Mutating a minibinder against a winged helix-turn-helix regulator

An asparagine stands out among the oily side chains of one target helix, offering hydrogen bonds on a largely hydrophobic surface. The target is a winged helix-turn-helix transcriptional regulator from Bacillota, possibly a single domain of it, and the binder is a 79-residue minibinder.

Target sequence: MQEKFYKQAMLFKAMADANRLLILEYLMDGERCACKILEQLPISQPTLSHHMKILCDCDLVSARKDGKWMHYSINNATFIQLNELLEGYLQKRDTKDDCAI

Starting binder: GKKMSKETKEKLRELFEEAKELFDEFEETGDPEALKEALRIDEEMKEIYKEAGDKHPSNKFLFFSILVKFAAITLLAAQ

Computed backbone of the complex, before any changes:
């Protein structure tokens, strides 16, 4: 079974949405409270909750509860893994192969 | 891992701004050469992180790098 392709598909699907890309960009500067995200982005609280579930399920985002509010931060390790995955695809097309020597 | 030198951080910032301008040009014009150059700069930045012993680029650089790579893969797939 190609379990790694299911995980990779989750990551690509999570990235393929304009609202999720806006959320991710806003989180690049540090952890954000859900209330601040709702102030900055033109989305409702149920819509934010939906997107955050998707982003957290694939580990692009980490969530913690602080009182009444959820706080969200980028999971750096997951983004590093995603970057390495994409580099692998590009490397194969360029036929850069260390094994040749 | 120690902190990156000020000079190295400044070089990375300059490369990031240059790559961002090229990516913006690609988005506005569709010029594949602008995207290819942005990708080359992204690879240069990666080598600088490796030489500095820092395997954890800033989240901003990582996010941009992912966007450039997505665009490059998409462009090649459309050919």
């Amino acid at each position: 079974m190609q379990e790694k392709f299911y995980k990779q598909a989750m990551l690509f699907k999570a990235m393929a949405d304009a609202n999720r890309l806006l959320i991710l960009e806003y989180l690049m500067d540090g952890e954000r409270c859900a209330c601040k995200i709702l102030e900055q982005l033109p989305i409702s609280q149920p819509t934010l909750s939906h997107h955050m579930k998707i982003l957290c399920d694939c580990d692009l985002v980490s969530a913690r509860k602080d009182g009444k509010w959820m706080h969200y931060s980028i999971n750096n390790a997951t983004f590093i893994q995603l970057n390495e995955l994409l580099e692998g695809y590009l490397q194969k097309r360029d036929t850069k192969d260390d094994c040749a020597i | 891992g120690k902190k990156m030198s000020k000079e190295t951080k400044e070089k990375l910032r300059e490369l990031f701004e240059e790559a961002k301008e090229l990516f913006d040009e690609f988005e506005e014009t569709g010029d594949p050469e602008a995207l290819k150059e942005a990708l080359r700069i992204d690879e240069e930045m990666k080598e600088i992180y490796k030489e500095a012993g820092d395997k954890h680029p800033s989240n901003k650089f990582l996010f941009f790098s992912i966007l450039v790579k997505f665009a490059a893969i998409t462009l090649l797939a459309a050919q």

That asparagine is the target's N83, and the binder faces it mainly with its third helix. Each mutant is built on the running best and compared with it. All structures and outcomes here are in silico predictions, not measurements.

1. What happens with P to L at position 57, L to V at position 62 and L to R at position 76? The binder's P57 grazes target N76, its L62 rests on F79, I80 and N83, and its L76 meets R93. The result is a predicted loss, with no reliable binding pose. An arginine facing target R93 could be repelled, but no single mutation can be blamed.

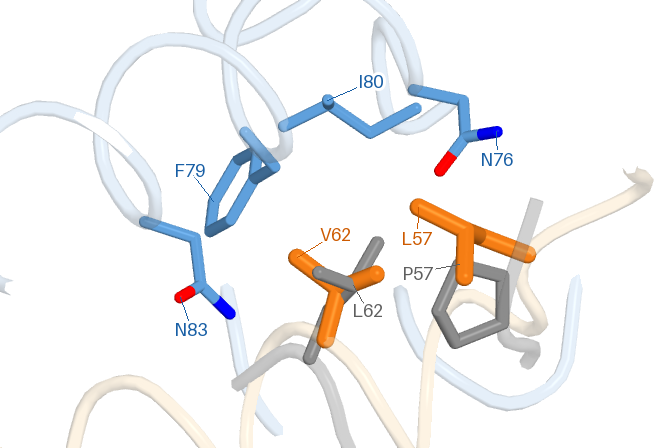
L to V at position 62 and P to L at position 57 near target N76, F79, I80 and N83, with old side chains gray, new ones orange and target residues blue. Throughout, dashed lines are the polar contacts of just the one model drawn; the text counts only contacts that most of the models share.

2. How does I to F at position 73 fare, where the isoleucine lies against target L86, Y89 and L90? The calculation disfavors it and cannot place the binder with confidence. Phenylalanine is hydrophobic too, so the likely trouble is the size and shape of its ring.

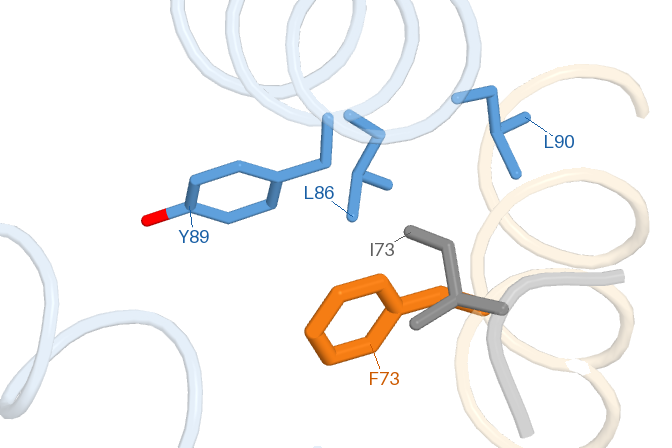
I to F at position 73, beside target L86, Y89 and L90.

3. Does V to A at position 68 matter, given that this third-helix valine has no lasting contact with the target? It brings a predicted gain, and A68 joins the running best. The alanine also stays clear of the target, while binder K69 loses its packing against N83 but keeps the hydrogen bond. Contacts do not explain the gain, though alanine's preference for helices may help.

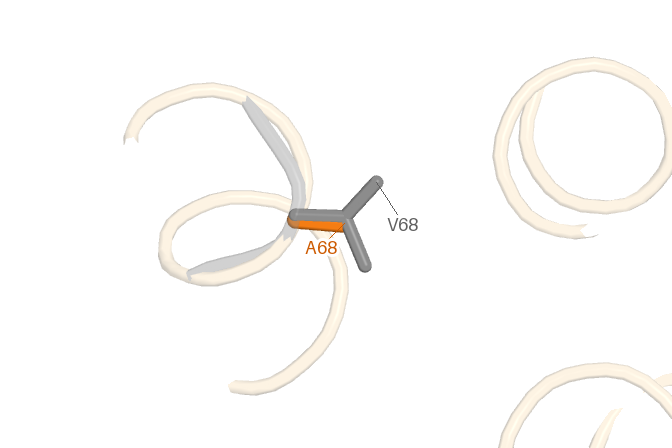
V to A at position 68, with no target residue near enough to draw.

4. What follows from K to H at position 69? The lysine hydrogen-bonds to target N83 and lies along L86, E87 and L90. The predicted loss is large, and no dependable pose remains. Histidine is shorter, stiffer and mostly uncharged, so it probably cannot replace a long chain that covers leucines and brings a positive tip near E87.

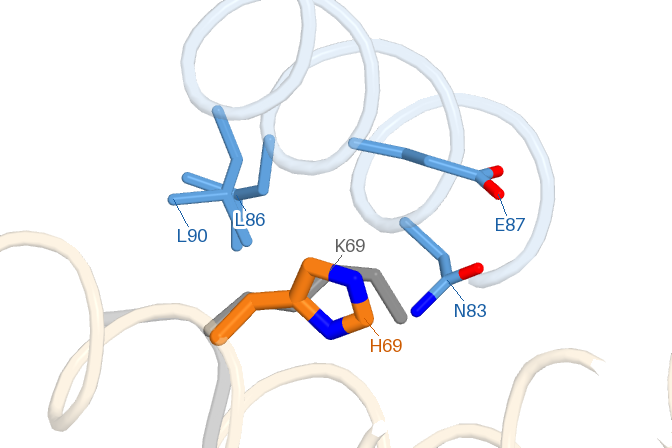
K to H at position 69, with target N83, L86, E87 and L90.

5. What of P to M at position 57, K to A at position 69 and L to F at position 76? The binder's P57 brushes target N76, its K69 spans N83, L86, E87 and L90, and its L76 skims L90. This mutant is predicted to destabilize the complex greatly, leaving the pose uncertain. Removing the lysine's reach and hydrogen bond is a plausible cause, although the other mutations may contribute.

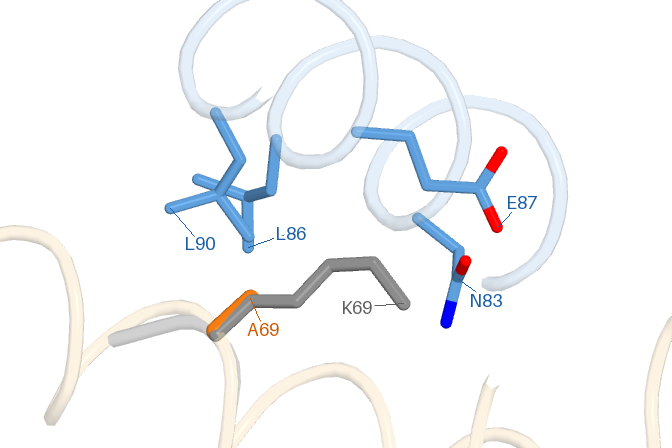
K to A at position 69, with target N83, L86, E87 and L90.

6. The binder's K60 forms a salt bridge with target D29, so what does K to N at position 60 do? It gives a predicted loss and no trustworthy pose. Asparagine is short and neutral, which suggests that polarity alone cannot stand in for the charge pair.

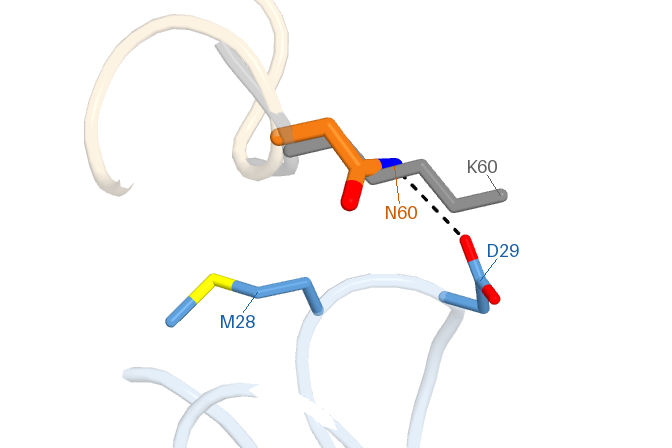
K to N at position 60, near target M28 and D29.

7. What is the effect of K to R at position 11, a first-helix site with no steady target contact? The prediction is essentially unchanged, and the running best keeps its lysine. The arginine makes no steady contact either, as might be expected of a charge-preserving swap away from the interface.

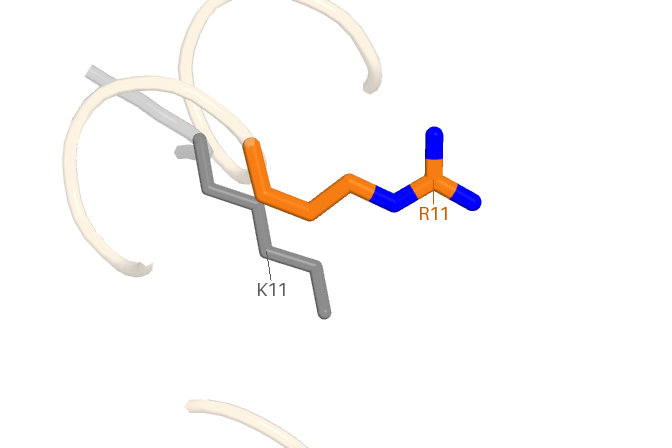
K to R at position 11, with no target residue near enough to draw.

8. How do N to I at position 59, K to H at position 69 and A to I at position 72 work together? The binder's N59 hydrogen-bonds to target N76, its K69 engages N83, L86, E87 and L90, and its A72 touches L90. The calculation strongly disfavors them and settles on no clear pose. H69 gives a large predicted loss even alone, so little can be learned about the isoleucines.

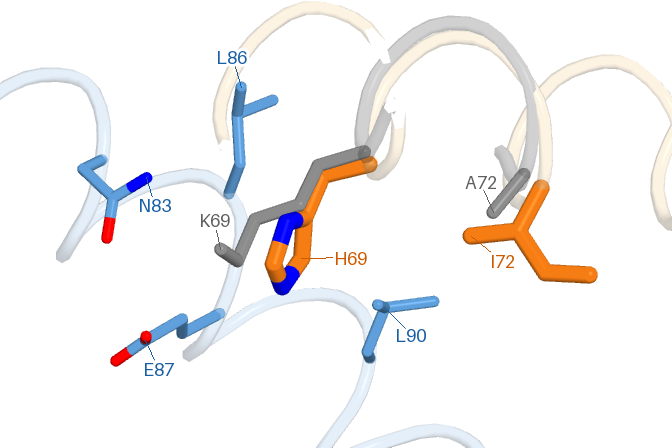
K to H at position 69 and A to I at position 72, with target N83, L86, E87 and L90.

9. What comes of E to V at position 43, K to F at position 60 and A to I at position 72? The binder's E43 sits near the like-charged target E87, its K60 pairs with D29, and its A72 meets L90. A large predicted loss follows, without a credible pose. Any relief of repulsion at E87 may be outweighed by the missing salt bridge, crowding at L90, or both.

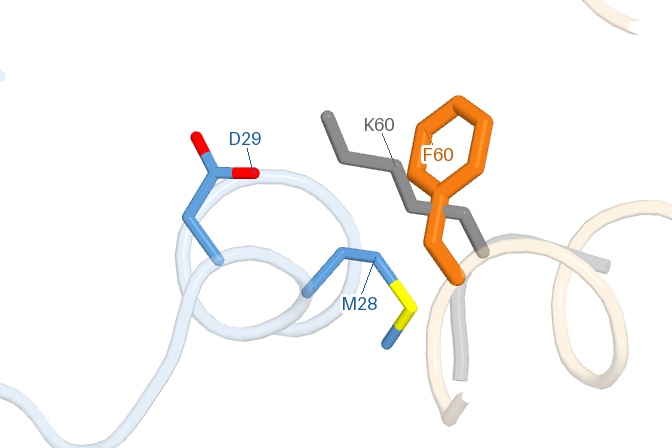
K to F at position 60, near target M28 and D29.

10. How does the complex respond to K to Y at position 46, K to Q at position 69 and I to V at position 73? The binder's K46 forms a salt bridge with target E87, its K69 contacts N83, L86, E87 and L90, and its I73 covers L86 and L90. It is predicted to be much less stable, and the binder's placement is unresolved. Losing both positive charges near E87 may be responsible, but the smaller valine could also count.

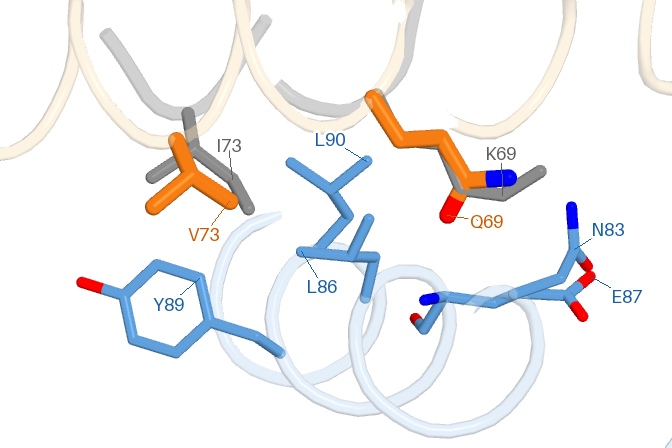
K to Q at position 69 and I to V at position 73, with target N83, L86, E87, Y89 and L90.

11. What does A to W at position 72 do, where the alanine sits against target L90? It is heavily disfavored by the calculation, and no firm pose emerges. The helices probably approach too closely here for a bulky residue, a reading consistent with both mutants carrying I72.

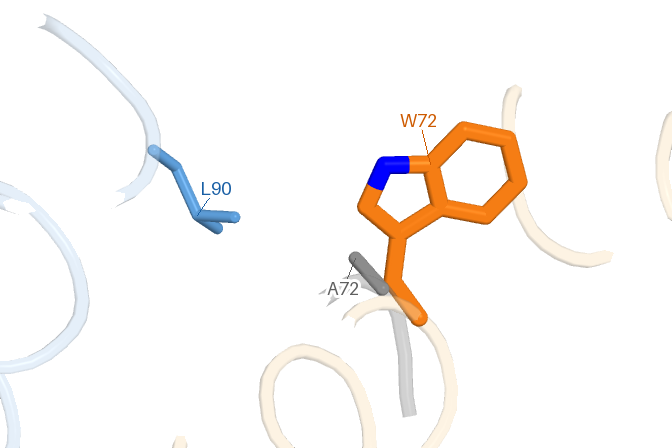
A to W at position 72, facing target L90.

12. What about F to P at position 70, whose phenylalanine contacts target F12 and L86? The calculation returns a large loss and cannot dock the binder reliably. Proline lacks the backbone NH needed in mid-helix, so it likely distorts the main binding helix as well as giving up hydrophobic contact.

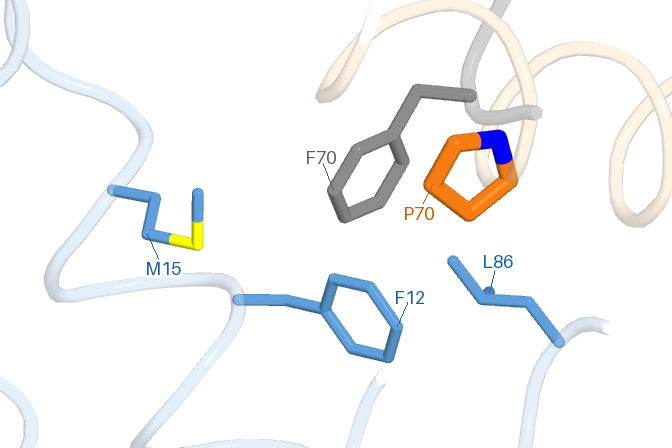
F to P at position 70, with target F12, M15 and L86.

13. How do K to P at position 2 and F to M at position 70 fare? The binder's K2 has no steady target contact, while its F70 lies against F12 and L86. The pair is predicted to stabilize the complex, and both enter the running best. M70 keeps L86 and trades F12 for M15, while P2 stays off the target. Binder L62 picks up contact with F79, and binder S65 loses its hydrogen bond to N83. Flexible methionine may fit this patch better, though its effect is not isolated.

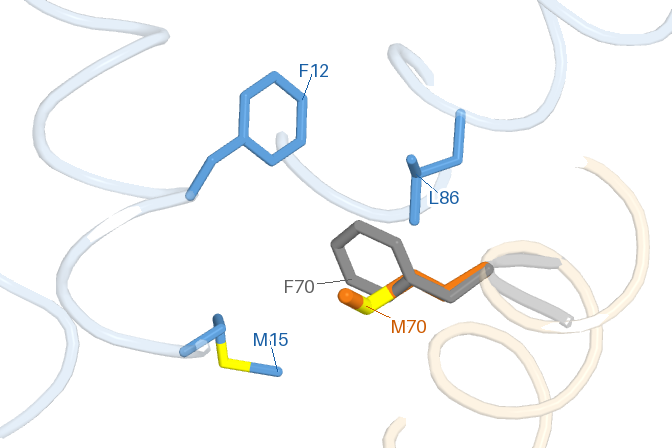
F to M at position 70, with target F12, M15 and L86.

14. What results from H to N at position 56, N to P at position 59 and L to V at position 62? The binder's H56 grazes target I80, its N59 touches M28 and hydrogen-bonds to N76, and its L62 rests on F79, I80 and N83. The calculation favors this mutant, which becomes the running best. N56 now hydrogen-bonds to target N76, P59 nestles against I74 and N76, and V62 keeps F79 and I80. Binder P57 gains a backbone hydrogen bond to N76 and contact with I80, and S65 regains its bond to N83. Proline suits the start of a helix and may help position the preceding loop, but the credit is shared.

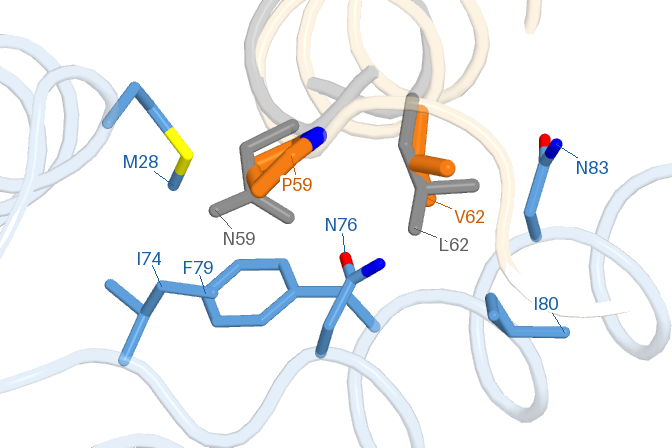
L to V at position 62 and N to P at position 59, with target M28, I74, N76, F79, I80 and N83.

15. What is the outcome of P to K at position 2, P to N at position 59 and L to Q at position 76? The binder's P2 is off the interface, its P59 meets target I74 and N76, and its L76 leans on R93. Together they cause a large predicted loss. K2 has no steady contact, N59 lies against M28 and I74, and Q76 only skims L90, R93 and D94. Binder N56 loses its bond to N76, and P57 leaves I80. Contact seems to loosen at both ends of the third helix.

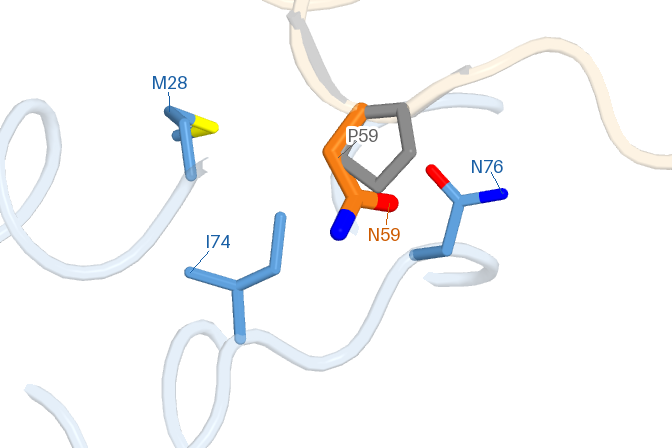
P to N at position 59, with target M28, I74 and N76.

16. What happens with N to D at position 56, P to N at position 59 and V to L at position 62? The binder's N56 hydrogen-bonds to target N76, its P59 touches I74 and N76, and its V62 covers F79 and I80. The mutant is predicted to destabilize the complex. D56 merely brushes N76, N59 bonds to N76 and touches M28, and L62 adds N83. Binder I73 gains L86, but P57 loses its backbone bond and its I80 contact, and F63 loses F79. P57 slips from I80 in both mutants that restore N59, hinting that P59 helps seat the loop.

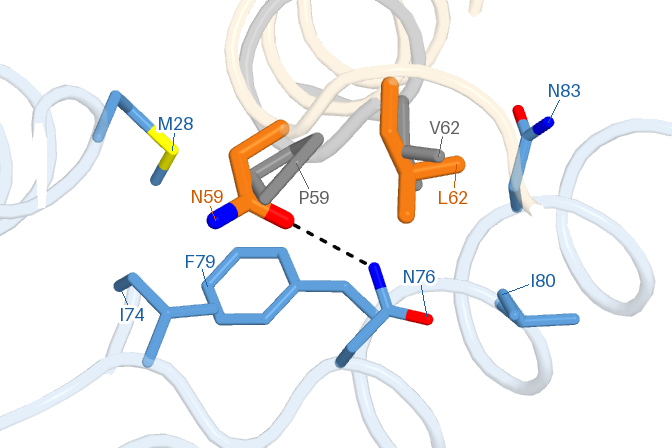
V to L at position 62 and P to N at position 59, with target M28, I74, N76, F79, I80 and N83.

17. How does S to D at position 58 combine with I to H at position 73? The binder's S58 lightly touches target N76, and its I73 rests on L90. The combination is disfavored by the calculation. D58 has no steady contact, H73 meets Y89 and L90, binder K60 gains M28, and binder A72 loses L90. As with F73, a ring may sit poorly here, though the aspartate could share the blame.

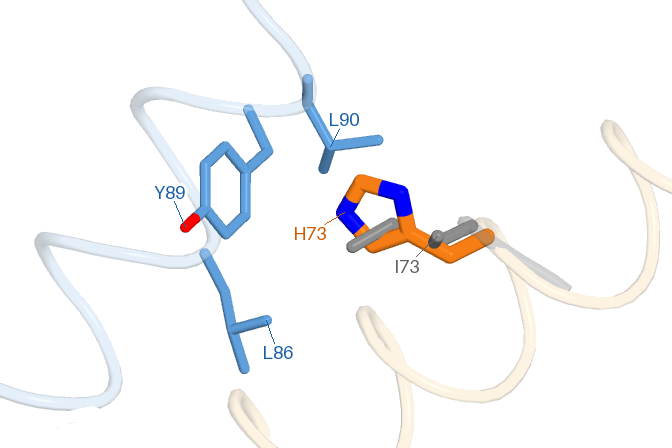
I to H at position 73, beside target L86, Y89 and L90.

18. Does F to L at position 16 make a difference, when this first-helix phenylalanine has no lasting target contact? It yields a predicted gain and is carried forward. The leucine does not engage the target either, so contacts offer no explanation, and an effect on the binder's own fold is only a guess.

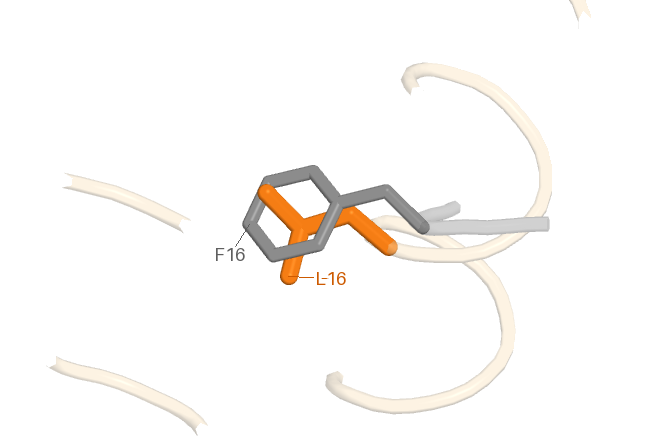
F to L at position 16, with no target residue near enough to draw.

Mutant 18 is the best design overall, with a confidently modelled interface and a large predicted gain over the start. It carries P2, L16, N56, P59, V62, A68 and M70.

Final binder: GPKMSKETKEKLRELLEEAKELFDEFEETGDPEALKEALRIDEEMKEIYKEAGDKNPSPKFVFFSILAKMAAITLLAAQ

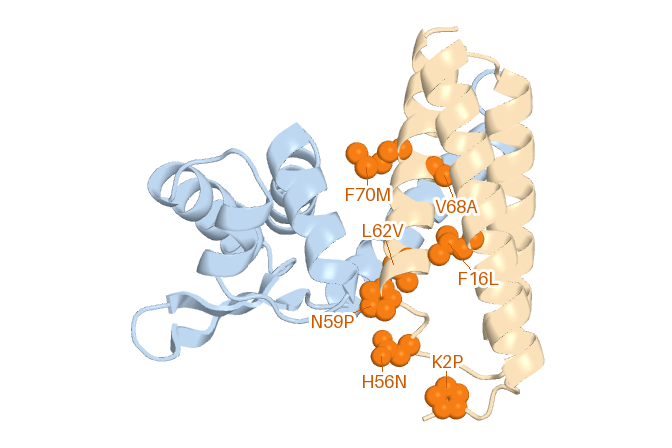
The final complex, with the target pale blue, the binder pale orange and side chains that differ from the start shown as orange spheres.

The predictions favor a binder that lays a hydrophobic helix face along this target. Binder F63 covers target L21, L24, E25, M28 and F79, and binder I66 covers F79, L82, N83 and L86, although neither position is mutated here. Flexible M70 meets target M15 and L86, branched I73 meets L86 and L90, and L76 reaches R93. Position 72 appears to need a small side chain opposite target L90.

Around this core, the calculation favors long, positive side chains, above all binder K69 at target N83 and E87, and also K60 at D29. Binder K46 pairs with E87 too, and S65 hydrogen-bonds to N83. At the start of the helix, N56, P59 and V62 are favored as a set, with N56 and the P57 backbone bonding to target N76. The predictions argue against replacing K69 or K60, adding bulk at position 72, placing a ring at position 73 or putting proline in mid-helix. They also reward some mutations outside the interface, such as the smaller residues at positions 16 and 68.